# Tuning a minibinder for a helix-turn-helix protein

The target was a DNA-binding helix-turn-helix protein from Monoglobus pectinilyticus: MNLIKVNIGKMLYSKRMELNLSQEQMAEKCCISVRQYIDLENSKRIPMLETFINITIACDMDIGVFIHNLIESGYEITDDKNARQEKK

The starting design was a 92-residue minibinder: QLHSRRSEEELSEKINRKWRAFREFFLRYKAARKAGDTAAVSELVREFSSQFGGAFTALTAALEAEDDDDDDDDDDGDTLLIAYLRALLRLL

The site was largely hydrophobic. The binder's first helix laid Trp19 against target Phe52, Ile53 and Ile63, while its fourth spread leucines from target Leu49 across to Ile71, Tyr75 and Ile77. An acidic binder loop preceded that fourth helix.

All structures and binding effects here came from computation, not experiment. Each mutant was compared with the parent, the best design so far, and its swaps carried forward only if it became the new parent.

## F26M + L89E

With F26M + L89E, computed binding went down sharply. Binder Phe26 had covered target Leu49, Glu50 and Ile53, and binder Leu89 had nestled among target Ile71, Tyr75 and Ile77. Burying a charge there was probably costly, but the mutant could not be placed reliably enough to show new contacts.

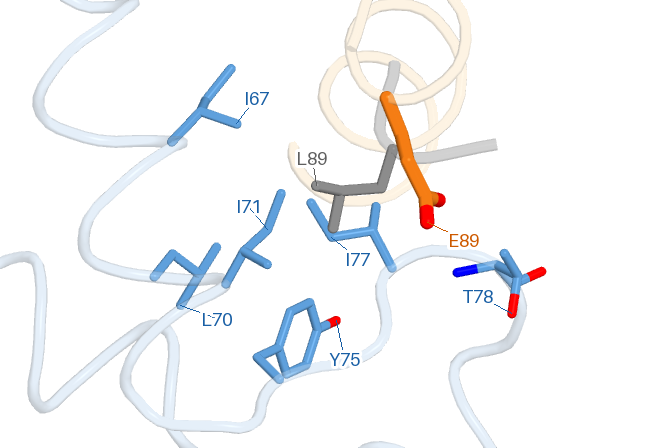
L89E near target Ile71, Tyr75 and Ile77, with the old side chain gray, the new one orange and target residues blue. These views use one predicted model apiece and draw its polar contacts as dashes; the text follows the consensus of the predictions, so the two can differ.

## R23N + I82Y

The R23N + I82Y mutant was predicted to bind worse. Binder Asn23 still touched target Ile53 and Ile57, but the tyrosine at 82 kept target Ile4 and lost Ile46. Binder Arg86 also lost its hydrogen bond to target Tyr75, perhaps disturbed by the bulky ring.

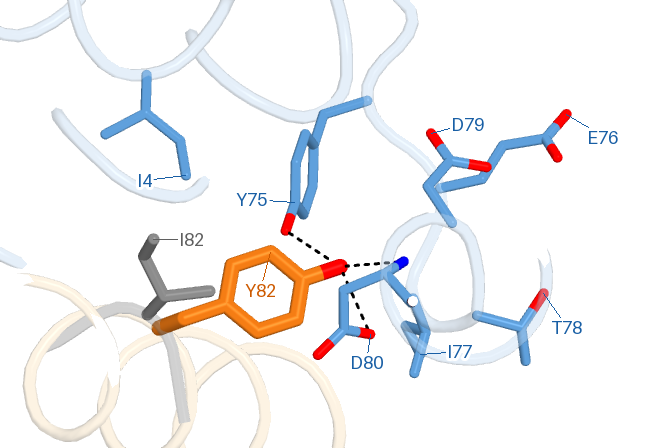
I82Y near target Ile4, Tyr75 and Ile77.

## D78F + L89M

After D78F + L89M, the modelled interface deteriorated. In the binder's loop, Asp78 had touched target Met48 and Leu49 and hydrogen-bonded to the latter's backbone. Phenylalanine, whose side chain cannot form that bond, met target Ile46 instead. Binder Met89 kept leucine's partners and added target Ile67.

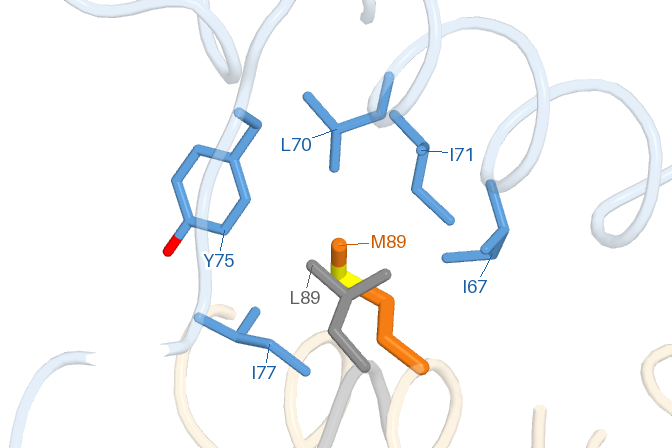
L89M among target Ile67, Ile71, Tyr75 and Ile77.

## R33K + L88F

R33K + L88F lowered computed binding. Binder position 33 had no lasting contact in either form, and Phe88 leaned on target Ile67 as leucine had. The contacts left this result unexplained.

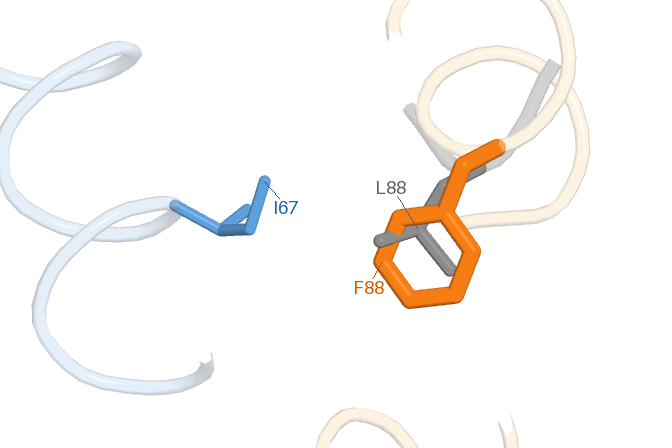
L88F beside target Ile67.

## I15M + D78W

Swapping in I15M + D78W made predicted binding worse. The binder shifted, and its Trp78 spread over a patch including target Ile4, Ile8 and Phe52, hydrogen-bonding to the backbone of Pro47 instead of Leu49. Binder Met15 kept target Gly64 but lost Ile63 and Ile67. A broad new contact was no guarantee of a better interface.

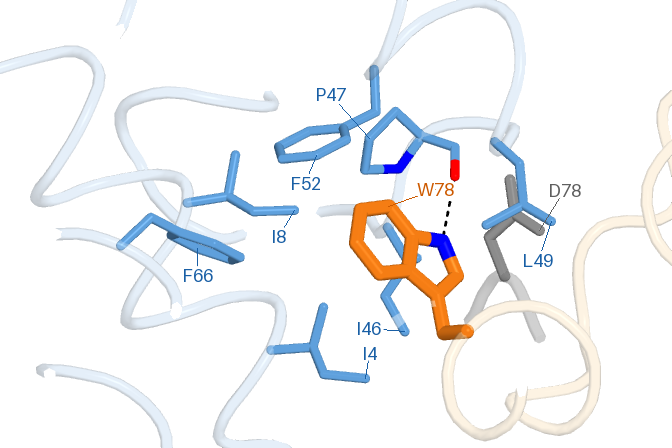
D78W near target Ile4, Ile8, Pro47 and Phe52, with the old binder overlaid on the new pose.

## D76N + L92M

Computed binding fell with D76N + L92M. Binder Met92 rested on target Ile71, which leucine had only grazed, while Asn76 gave up faint contacts with target Lys5 and Ile46. Binder Asp78 lost target Met48 and its bond to the Leu49 backbone, suggesting an unsettled loop.

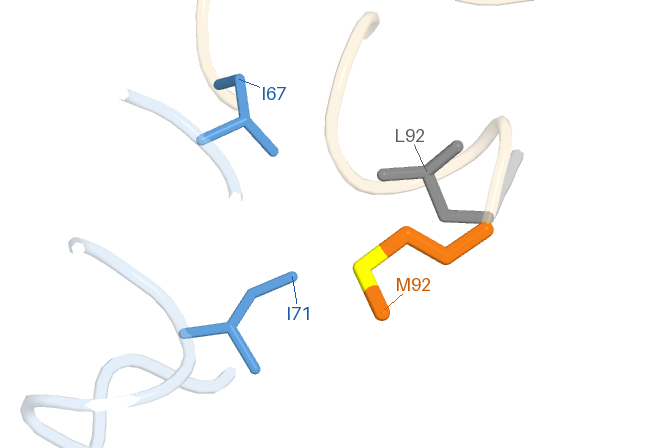
L92M beside target Ile67 and Ile71.

## F22K + G77V

F22K + G77V was predicted to bind far worse, and no trustworthy bound arrangement emerged. Binder Phe22 had lain against target Leu49, and binder Gly77 had brushed target Ile46. Either a charge beside the hydrophobic patch or a stiffer loop could have been responsible.

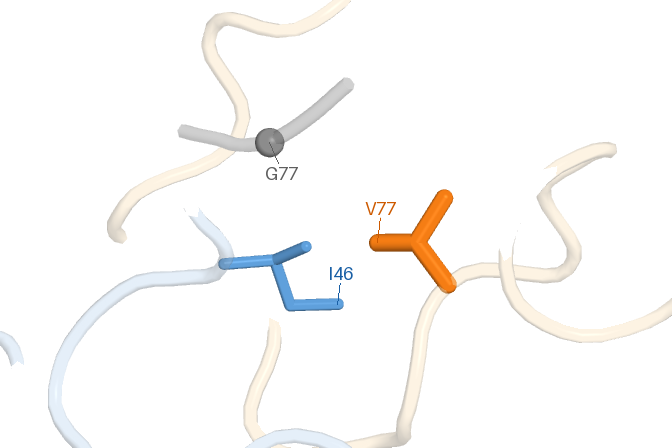
G77V near target Ile46, with the mutant overlaid on the parent's pose.

## F26Y + L88M

With F26Y + L88M, the modelled interface improved, making this the new parent. Binder Tyr26 kept the ring's contacts with target Leu49, Glu50 and Ile53, while Met88 let go of target Ile67. A hydroxyl may have suited the polar edge near Glu50, but no new bond accounted for the gain.

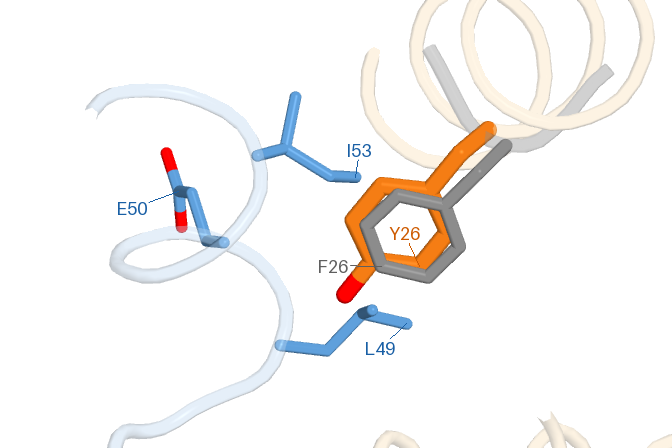
F26Y against target Leu49, Glu50 and Ile53.

## S12L + L92W

S12L + L92W sent computed binding down. Binder Ser12 had skimmed target Asp62, Gly64 and Val65, and leucine settled on Gly64. At the binder's tail, Trp92 firmed up a glancing contact with target Ile71. Extra hydrophobic bulk at these margins apparently offered little.

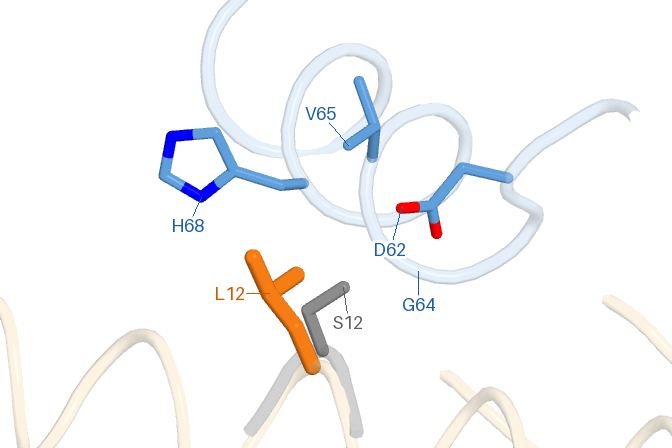
S12L near target Asp62, Gly64 and Val65.

## N16Y + L89S

The modelled interface deteriorated badly under N16Y + L89S. Binder Asn16 had hydrogen-bonded to target Asp62 and the backbone of Ile63 and Gly64, whereas tyrosine merely rested on Ile63. Small, polar Ser89 hardly reached target Ile71 and Ile77. Both losses plausibly mattered.

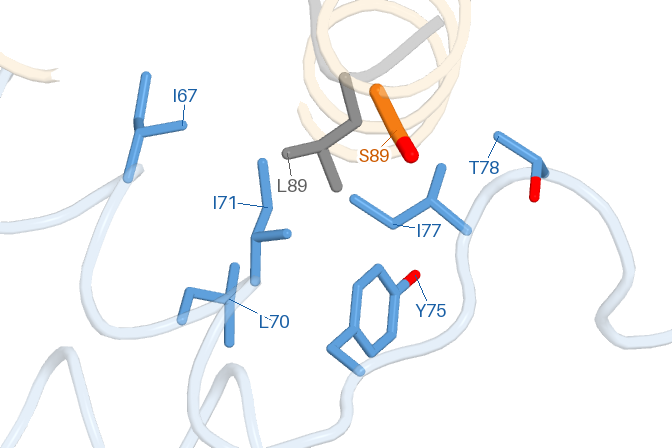
L89S near target Ile71, Tyr75 and Ile77.

## I15L + L85N

For I15L + L85N, computed binding dropped steeply. Binder Leu15 lost target Ile63, and Asn85 only grazed target Ile4, Phe66 and Ile67, a greasy surface that likely suited leucine better than an amide. Binder Asn16 also lost its bond to the target's Gly64 backbone.

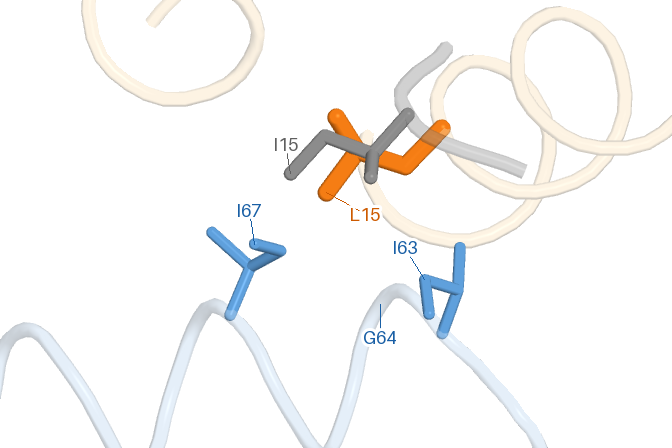
I15L near target Ile63, Gly64 and Ile67.

## D72E + L80H

The D72E + L80H mutant was predicted to bind better and became the parent. Binder Glu72 newly brushed target Met48, and His80 held leucine's place on target Leu49. Binder Trp19 and Lys30 gained target Leu49 and Glu50, respectively. These additions may have outweighed binder Asp78 losing target Met48 and its bond to the Leu49 backbone.

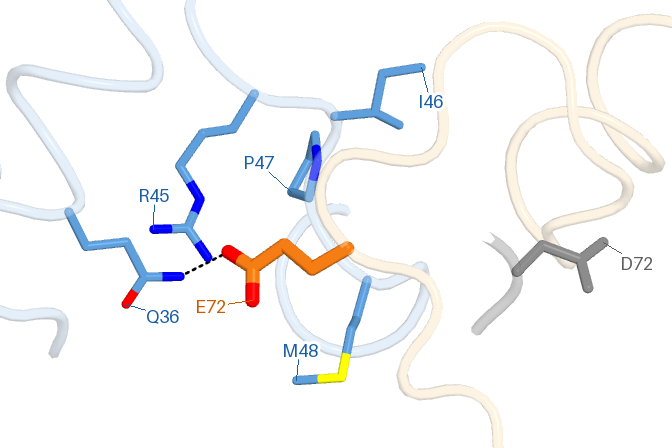
D72E near target Arg45, Ile46 and Met48, with the old binder overlaid on the new pose.

## D76E + L85I

Computed binding went up with D76E + L85I, and both swaps were kept. Binder position 76 still had no stable partner, and Ile85 met target Ile4 and Phe66 as leucine had.

The gain seemed to lie elsewhere in the loop. Binder Asp69 settled on target Met48, binder Asp71 formed a salt bridge with target Arg45, and binder Glu72 bonded backbone to backbone with target Ile46. Neither swap could be credited alone.

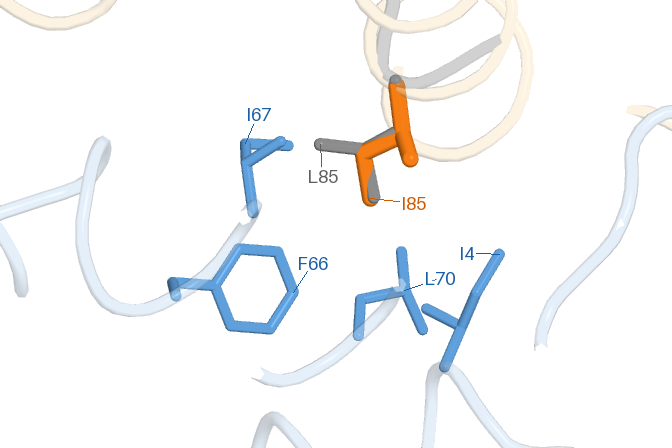
L85I near target Ile4 and Phe66.

## D69N + I85V

D69N + I85V worsened the modelled interface. Binder Asp69 had sat on target Met48 and bonded to the Leu49 backbone, but asparagine only skimmed Met48. The shorter Val85 kept target Ile4 and lost Phe66. The loop's bonds to target Arg45, Ile46 and Lys5 also vanished, hinting that they depended on one another.

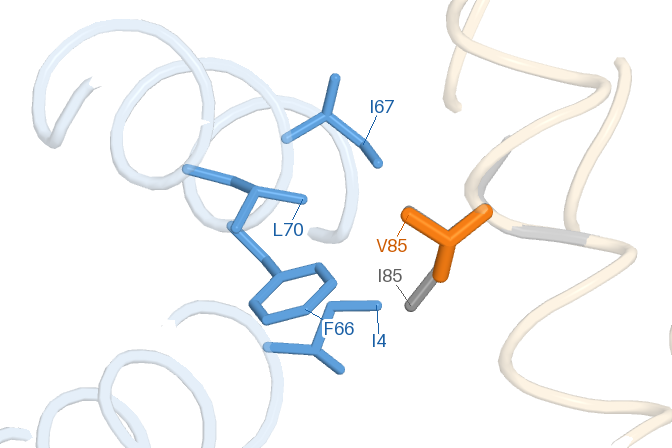
I85V near target Ile4 and Phe66.

## H3R + R23Q

Predicted binding was worse for H3R + R23Q. Binder position 3 stayed unengaged, while Gln23 retained target Ile53 and Ile57 and added a hydrogen bond to Thr56. The loop again lost its bonds to target Arg45, Ile46 and Lys5, possibly the greater cost.

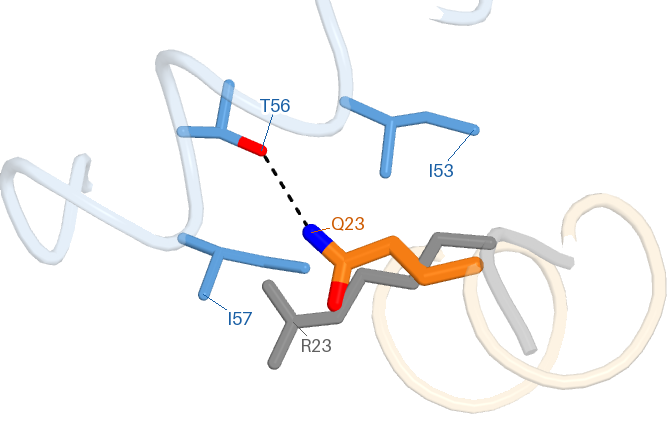
R23Q beside target Ile53, Thr56 and Ile57.

## W19Y + Y84L

With W19Y + Y84L, computed binding declined. Binder Tyr19 kept target Ile63 and the hydrogen bond to Thr56, but lost tryptophan's reach to Leu49, Phe52 and Ile53. Binder Leu84 newly met target Leu49, apparently too little to offset the smaller ring.

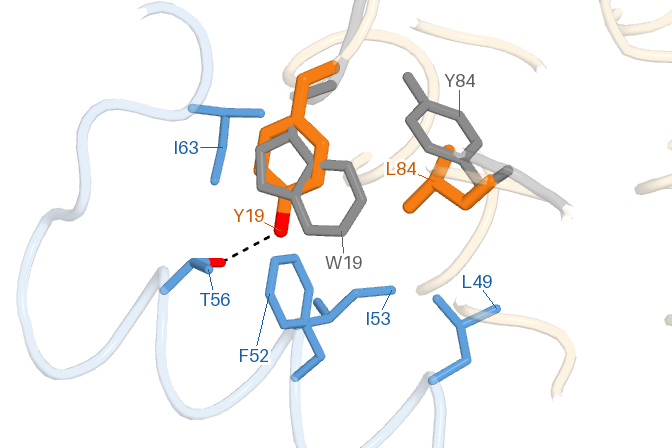
W19Y + Y84L near target Leu49, Phe52, Ile53, Thr56 and Ile63.

## H80T + L89Y

H80T + L89Y was predicted to bind much worse. Binder Thr80 stayed on target Leu49, but Tyr89 retained only target Ile71, perhaps fitting poorly where leucine had also reached Tyr75 and Ile77. Binder Asp69 lost its hold on target Met48 and Leu49, and the salt bridge to target Arg45 broke.

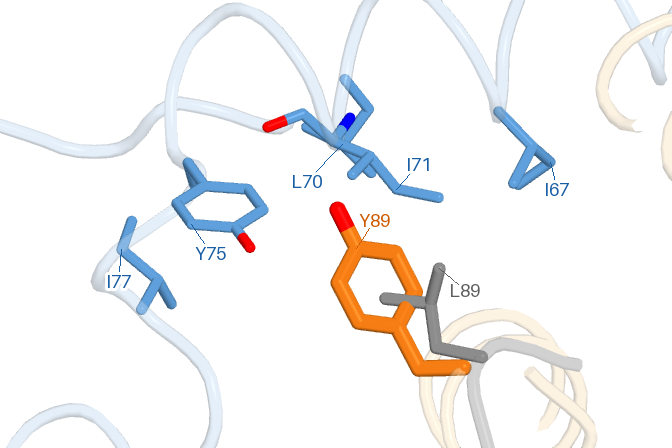
L89Y near target Ile71, Tyr75 and Ile77.

## L81R + L89A

Under L81R + L89A, the modelled interface deteriorated severely. Binder Leu81 had spanned target Ile46, Pro47, Leu49 and Phe52. Arginine bonded to the Ile46 backbone but left Leu49 and Phe52, and approached target Arg45, probably causing repulsion. Binder Ala89 touched target Ile67 and Ile77 but lost Ile71 and Tyr75, and the whole binder shifted.

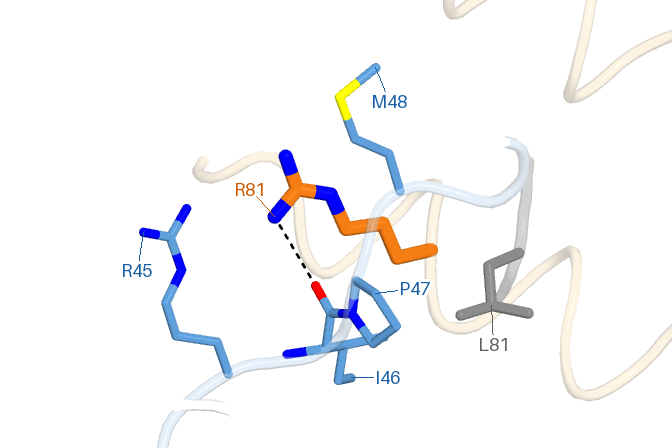
L81R near target Arg45, Ile46, Pro47 and Met48, with the old binder overlaid on the new pose.

## The resulting design

The best design carried F26Y + D72E + D76E + L80H + L85I + L88M and was predicted to bind far better than the start.

Its sequence was: QLHSRRSEEELSEKINRKWRAFREFYLRYKAARKAGDTAAVSELVREFSSQFGGAFTALTAALEAEDDDDDEDDDEGDTHLIAYIRAMLRLL

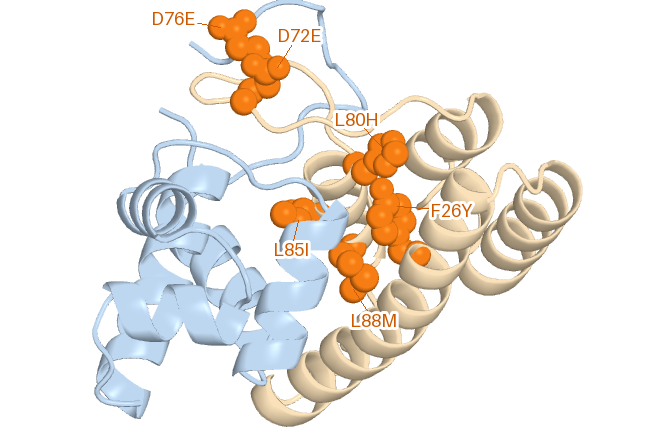
The final complex, with the target pale blue, the binder pale orange and the changed side chains as orange spheres.

## What this target wants

Because swaps came in pairs, preferences at single positions remained inferences. On the binder's first helix, the predictions favored Ile15 against target Ile63 and Ile67, and a hydrogen-bonding Asn16 beside target Asp62. Over the target's Leu49 and Ile53 patch, they favored aromatic rings: binder Trp19, Phe22 and Tyr26.

On the fourth helix, they favored medium-sized aliphatic side chains: Leu81 by target Phe52, Ile82 and Ile85 around target Ile4, and Leu89 among target Ile71, Tyr75 and Ile77. Histidine was accommodated at binder position 80. The preferred loop was acidic, with binder Asp69 bonded to the target's Leu49 backbone and binder Asp71 paired with target Arg45.

The predictions argued against charged or polar replacements at binder positions 22, 81, 85 and 89, smaller side chains at 19 and 85, and extra bulk at 12, 88 and 92. Every mutant that replaced Leu89 was predicted to bind worse, making that leucine a side chain to preserve.